# Substitutions in a nanobody designed against a NUDIX domain-containing protein

The target was a NUDIX domain-containing protein from Candidatus Jorgensenbacteria.

Target sequence: MKQFTAVRSVIFHRDKILIIRESMRYAGGTQKGKYDFPGGKIEPGEQYDDAVKREVFEETGLRVKVGKPFHVGEWRPEINGERIQIIGIFFECSLSGDSEVKLSSAHDAYKWIEPEEYKQHNITEETERAFKAYLLK

Starting nanobody (numbered sequentially, not by an antibody scheme): QVQLQESGGGLVQPGGSLRLSCAASGSTFRYYAVGWYRQAPGKQREPVAISYSSGSISYAEPVKGRFTISRDNAQNKVYLQMNSLKPEDTAVYYCWLYNYRGNTDSWGQGTQVTVSS

Folding the sequences together gives this model.
């Protein structure tokens, strides 16, 4: 079974956290129509904090400072008939620039939500677990 | 250090085409966002086209369908093919590179594009 490490970014701004929704038309998506945190797989040879900054910038146009990791998740998606293992590391992040979100084509909506409101949104299971971890720390 | 050098600007008639080129000097091009911004007289510099290291591309709305960005990671070059040019495309075009690690921007000196009859 192939294994990958992914990073996810919990971007905190003015008492709210950013969530983004995977586009219903994104051919590579596995969680279409659900919200999660910006992020993606670390590339071979890439430092983890560079991967956070890259994924956030590509997906949202935002520039961030990478803070502390606070949660580790694991999921086993099936891609092209092959099950893979993903270890996700979730980082606290803050803005190092303006707050204007400019989504990539892979996503079609975003929200700045109060962290305690997470259950009111159509989020993935791992995103729910990460919100719980964020609120307990 | 990454240094950027543009070429390909000039004077062209409405409906014409130009191809801008930007050569980047440096060791690793793979992890950079690269692209083009423009600044018309009296306006703020605005993004035109961005090629992300993931392979994703974004275009400003006024240029969609007319401009095409491409990158050559092996030669550290980025290109902007500009077709169906309009007078409102007149601006100084800047090659741009964003280094995620340093959270730093690099800019070329700019090349003038003038679209007029």
């Amino acid at each position: 079974m192939k294994q990958f490490t992914a990073v996810r970014s919990v971007i905190f701004h003015r008492d709210k956290i950013l969530i983004i929704r995977e586009s219903m038309r994104y051919a590579g998506g596995t969680q279409k129509g659900k919200y999660d945190f910006p992020g993606g797989k670390i590339e071979p040879g890439e430092q983890y904090d560079d991967a956070v900054k890259r994924e956030v910038f590509e997906e949202t146009g935002l520039r961030v400072k990478v803070g502390k990791p606070f949660h580790v998740g694991e999921w086993r998606p099936e891609i092209n008939g092959e099950r893979i293992q993903i270890i996700g590391i979730f980082f606290e992040c803050s803005l190092s620039g303006d707050s204007e979100v400019k989504l990539s084509s892979a996503h079609d909506a975003y929200k700045w939500i109060e962290p305690e409101e997470y259950k009111q949104h159509n989020i993935t299971e791992e995103t729910e677990r990460a919100f719980k971890a964020y609120l307990l720390k | 250090q990454v240094q950027l050098q543009e070429s390909g600007g000039g004077l062209v008639q409405p409906g014409g085409s130009l191809r801008l080129s930007c050569a980047a000097s440096g060791s690793t091009f793979r992890y950079y966002a690269v692209g083009w911004y423009r600044q018309a007289p009296g306006k703020q510099r605005e993004p035109v086209a961005i090629s992300y290291s993931s392979g994703s591309i974004s275009y400003a709305e006024p240029v969609k369908g007319r401009f095409t960005i491409s990158r050559d990671n092996a030669q550290n070059k980025v290109y902007l093919q500009m077709n169906s040019l309009k007078p409102e495309d007149t601006a100084v075009y800047y090659c741009w590179l964003y280094n995620y690690r340093g959270n730093t921007d690099s800019w070329g000196q700019g090349t003038q594009v003038t679209v007029s009859s």

All structures and binding outcomes were computed rather than measured.

## Trial 1: Y52W+Y98N

In silico, Y52W+Y98N sharply lowered affinity relative to the starting design, the initial reference. Binder Tyr52 in CDR2 had rested against target Phe57 and Glu58, and binder Tyr98 in CDR3 against target Phe57 and Arg63. The variant could not be placed reliably. Extra bulk at 52 or the lost ring at 98 may have been responsible.

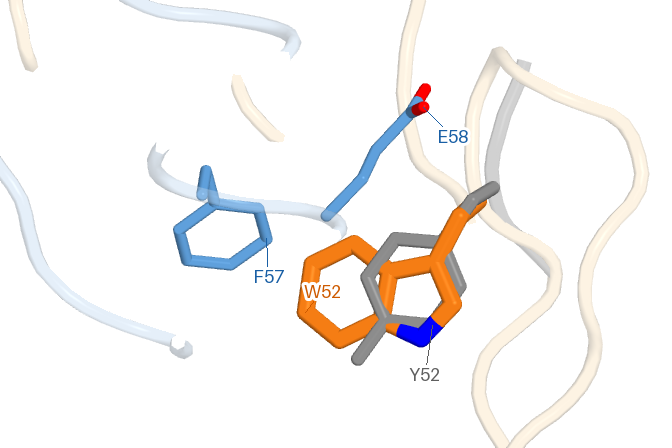
Y52W overlaid on the reference pose, with the old side chain gray, the new one orange, and target Phe57 and Glu58 blue. Throughout, dashed lines are the polar contacts of just the one model drawn; some don't hold up in repeat predictions, and the text doesn't count them.

## Trial 2: W96I

Predicted binding fell steeply with W96I. Binder Trp96 in CDR3 had lain against Phe57 on a target helix, and no dependable binding mode emerged without it. Isoleucine is also hydrophobic, so the broad aromatic surface probably mattered.

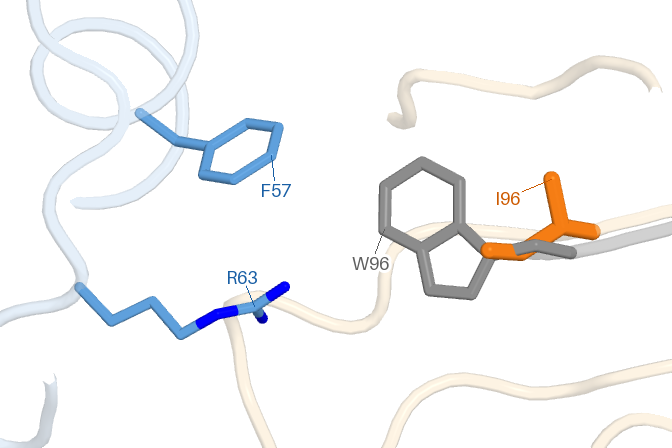
W96I beside target Phe57 and Arg63.

## Trial 3: Y98D+R101N

The modelled grip of the Y98D+R101N variant loosened greatly. Binder Arg101 in CDR3 had formed a salt bridge with target Asp50 and a backbone hydrogen bond to target Lys53. Its charge was removed along with the binder's Tyr98 ring, and the uncertain complex could not separate these losses.

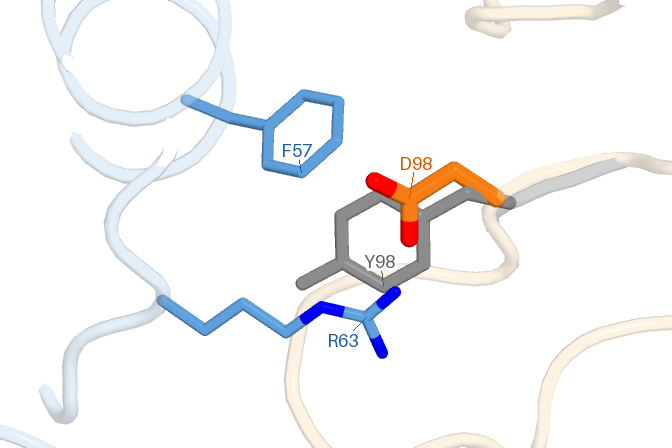
Y98D overlaid on the reference pose, near target Phe57 and Arg63.

## Trial 4: D105Q

Scoring D105Q suggested poorer binding. Binder Asp105 in CDR3 had formed a salt bridge with Arg63 in a target loop. The new contacts were unresolved, but glutamine is polar and neutral, which pointed to a role for the negative charge.

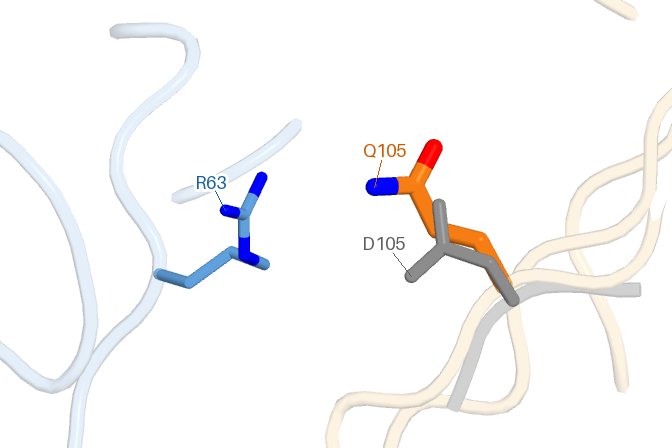
D105Q beside target Arg63.

## Trial 5: Y31I+Y100D

According to the model, Y31I+Y100D likely diminished binding severely. Binder Tyr31 in CDR1 had only grazed target Gly45, whereas binder Tyr100 in CDR3 had nestled against target Lys53, Arg54 and Phe57. The latter seemed the greater loss, although the variant gave no trustworthy structure and neither change was isolated here.

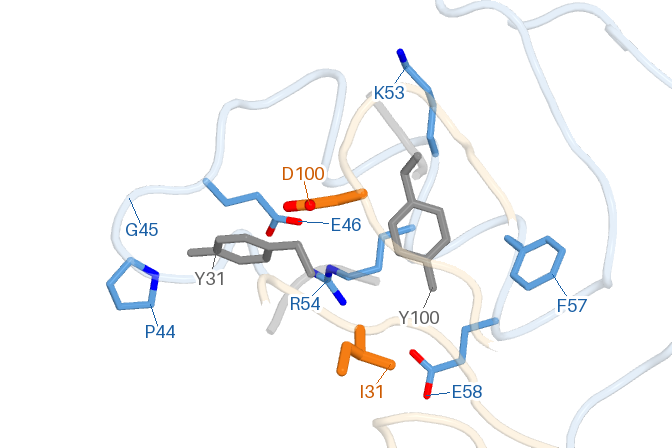
Y31I+Y100D with target residues including Gly45, Lys53, Arg54 and Phe57.

## Trial 6: W96L+R101G

In silico, W96L+R101G greatly reduced affinity. The binder lost the Trp96 ring beside target Phe57 and the Arg101 charge beside target Asp50, and its position became uncertain. As in trial 2, an aliphatic residue may have been a poor replacement for tryptophan, though glycine could also have made CDR3 too flexible.

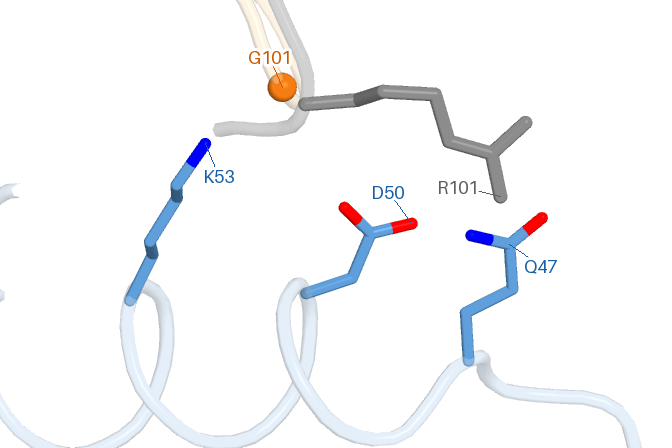
R101G overlaid on the reference pose, near target Gln47, Asp50 and Lys53.

## Trial 7: N103L

With N103L, predicted binding went down. Binder Asn103 in CDR3 had hydrogen-bonded to Ser96 in a target loop. Leucine's side chain cannot make such a bond, a plausible cause, although its own contacts could not be established.

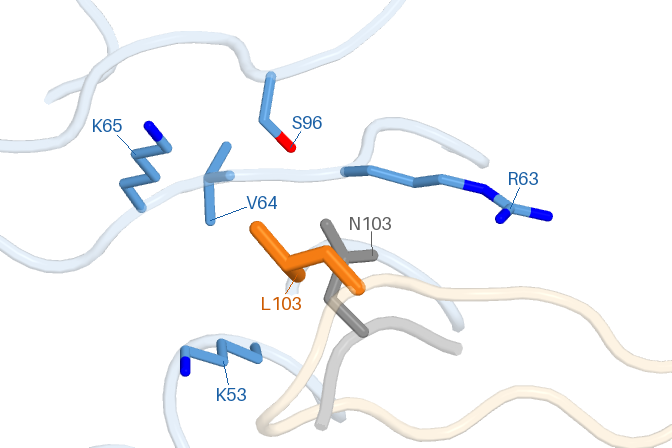
N103L with target residues including Lys53, Arg63 and Ser96.

## Trial 8: S54F

The computed grip of the S54F variant tightened. Binder Ser54 in CDR2 had hydrogen-bonded to target Glu58, while phenylalanine instead lay against target Glu43, Glu46 and Arg54. Charged side chains have hydrocarbon stems, and covering these probably outweighed the lost bond. This variant became the reference.

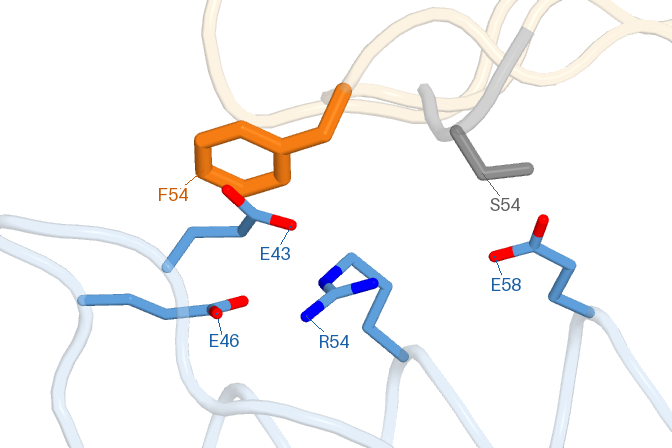
S54F among target Glu43, Glu46, Arg54 and Glu58.

## Trial 9: A33Y+Y98E

Scoring A33Y+Y98E suggested much poorer binding than the new reference. Binder Ala33 in CDR1 had brushed target Phe57, which binder Tyr98 also contacted. No reliable arrangement was found. Tyrosine may have crowded position 33, or glutamate may have failed to replace the ring at 98, despite nearby target Arg63.

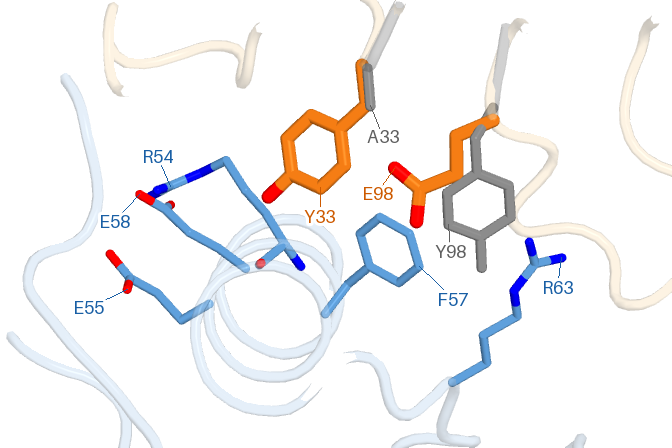
A33Y+Y98E overlaid on the reference pose, with target residues including Phe57, Glu58 and Arg63.

## Trial 10: F54Y+D105R

The model indicated that F54Y+D105R likely weakened binding greatly. The binder gained a hydroxyl on the ring facing target Glu43, Glu46 and Arg54, and a positive charge where its Asp105 had paired with target Arg63. Repulsion would fit trial 4, but the geometry was unresolved and the hydroxyl might also have contributed.

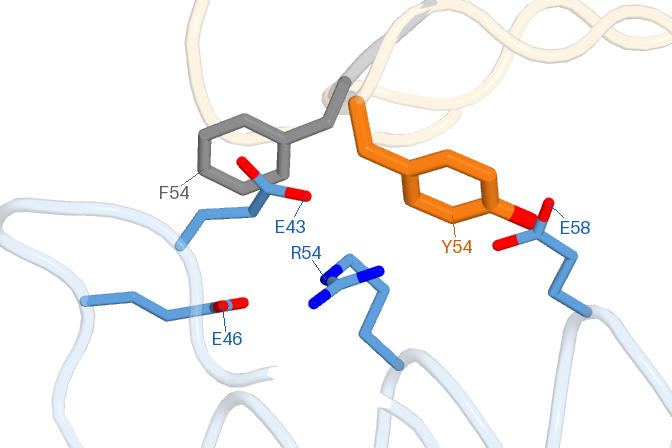
F54Y overlaid on the reference pose, near target Glu43, Glu46, Arg54 and Glu58.

## Trial 11: S53Y+Y98I

In silico, S53Y+Y98I lowered affinity substantially. Binder Ser53 in CDR2 had made marginal contact with target Arg54, and binder Tyr98 had leaned on target Phe57 and Arg63. The variant lacked a credible placement. Every replacement of Tyr98 so far had accompanied a large loss, suggesting that its ring mattered, though none was tested alone.

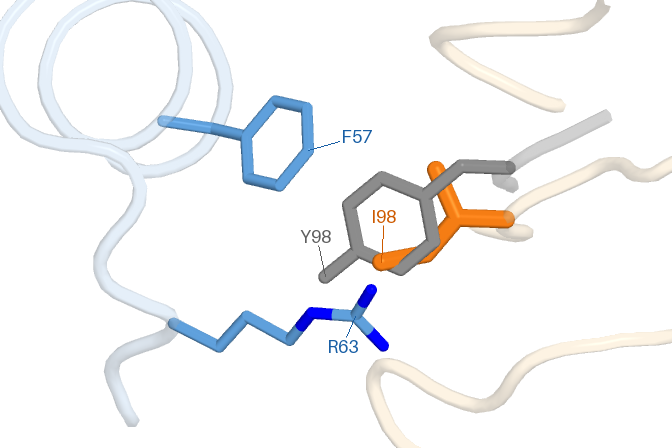
Y98I beside target Phe57 and Arg63.

## Trial 12: S56H+Y100E

Expected binding dropped sharply with S56H+Y100E. Binder Ser56 in CDR2 had touched and hydrogen-bonded to target Glu58, while binder Tyr100 had covered target Lys53, Arg54 and Phe57. The new contacts were uncertain, and disruption at either site could have explained the drop.

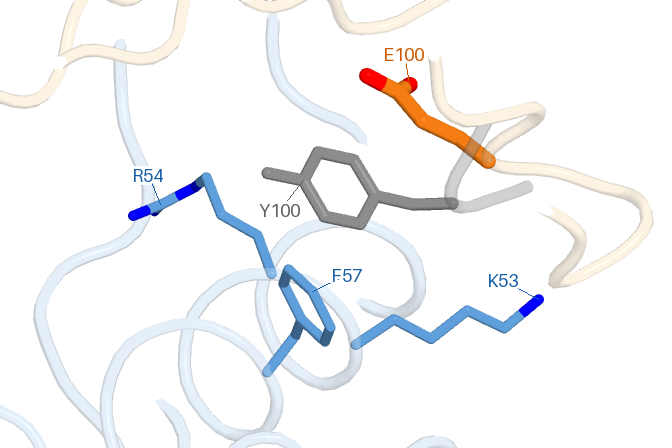
Y100E beside target Lys53, Arg54 and Phe57.

## Trial 13: Y100D

The predicted grip of the Y100D variant loosened greatly. This isolated a substitution from trial 5, and again no convincing complex resulted. Although aspartate is opposite in charge to target Lys53 and Arg54, the site apparently favored a ring able to span their stems and reach target Phe57.

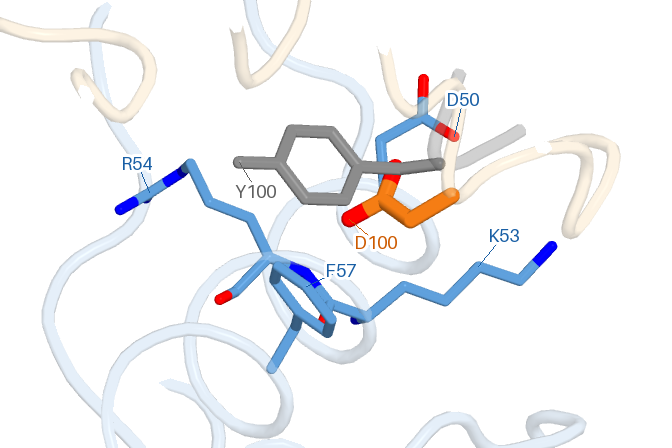
Y100D overlaid on the reference pose, near target Asp50, Lys53, Arg54 and Phe57.

## Trial 14: S56N+R101S

Scoring S56N+R101S suggested better binding. Binder Asn56 kept the hydrogen bond to target Glu58. Binder Ser101 kept the backbone hydrogen bond to target Lys53 but gave up arginine's packing and salt bridge with target Asp50. That bridge therefore appeared dispensable here, although the contacts did not explain the gain. Both substitutions joined S54F in the reference.

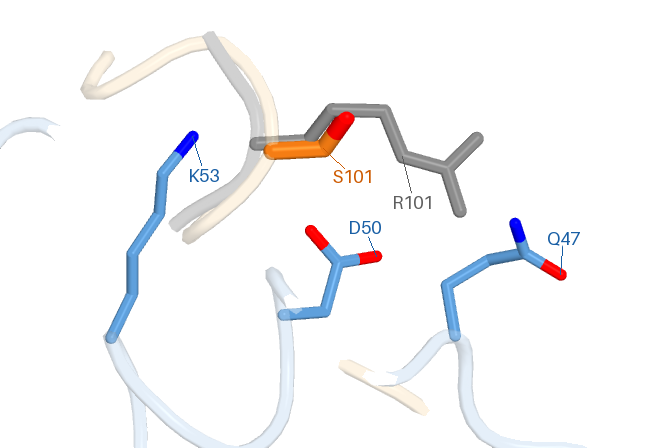
R101S near target Gln47, Asp50 and Lys53.

## Trial 15: Y31R+F54S

By the model's estimate, Y31R+F54S likely diminished binding. Where binder Tyr31 had skimmed target Gly45, arginine hydrogen-bonded to the backbone of target Pro44 and lay against target Glu46. Binder Ser54 regained its bond to target Glu58 but lost the ring's contacts with target Glu43, Glu46 and Arg54. Given trial 8, that loss probably outweighed anything the arginine added.

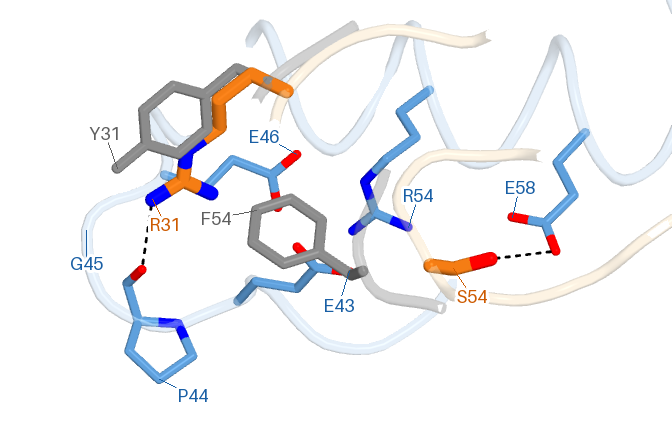
Y31R+F54S with target Glu43, Pro44, Gly45, Glu46, Arg54 and Glu58.

## Trial 16: V34A+I57T

In silico, V34A+I57T raised affinity. Neither binder position, 34 in CDR1 or 57 in CDR2, made persistent contact with the target before or after, so the contacts offered no explanation. An indirect effect on loop shape was possible. Both substitutions were kept.

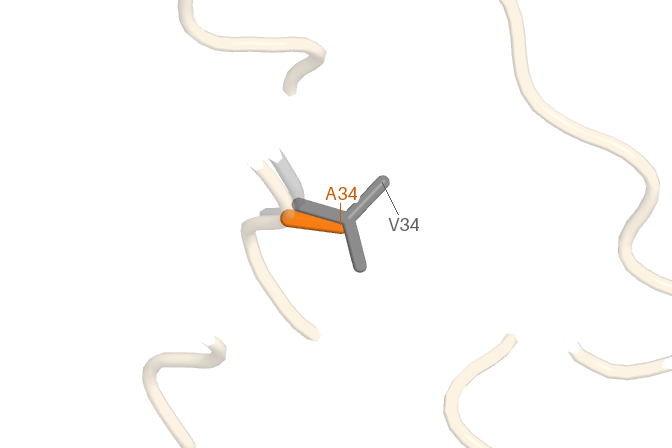
V34A, with no target residue close enough to be drawn.

## Final design: V34A+S54F+S56N+I57T+R101S

The trial 16 variant was the best overall, with a confidently modelled interface and far better predicted binding than the start.

Final sequence: QVQLQESGGGLVQPGGSLRLSCAASGSTFRYYAAGWYRQAPGKQREPVAISYSFGNTSYAEPVKGRFTISRDNAQNKVYLQMNSLKPEDTAVYYCWLYNYSGNTDSWGQGTQVTVSS

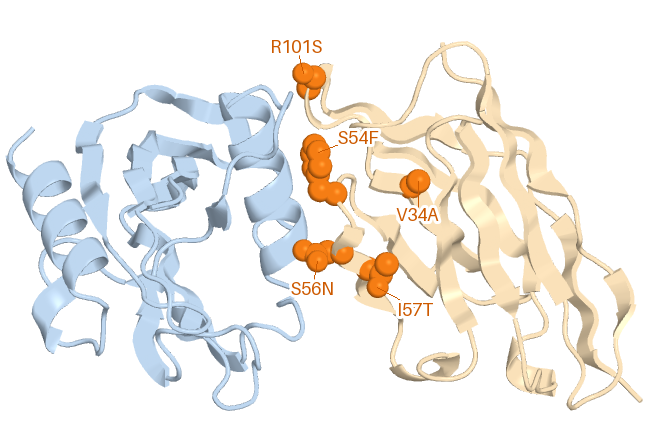
The final complex, with the target pale blue, the binder pale orange and side chains differing from the start as orange spheres.

## What the predictions favored

The predictions favored aromatic binder residues around target Phe57 and its helical neighbors: Tyr52, Trp96, Tyr98 and Tyr100. Single substitutions supported Trp96 and Tyr100, while the evidence for Tyr52 and Tyr98 came from pairs. Phenylalanine at binder position 54 extended this packing to target Glu43, Glu46 and Arg54, and was the only gain traced to one substitution.

Around this core, the favored binder had an acid at 105 to pair with target Arg63, and small neutral polar residues at 56, 101 and 103. In the final model, binder Asn56 hydrogen-bonded to target Glu58, and binder Ser101 to target Asp50 as well as Lys53. Binder Asn103 bonded to target Arg63 in place of its starting partner, Ser96. Away from the interface, binder Ala34 and Thr57 were favored as a pair.

The predictions argued against replacing the binder's core rings with aliphatic or acidic residues, even beside basic target residues. They also disfavored removing the negative charge at binder position 105, placing leucine at 103, or returning to serine at 54.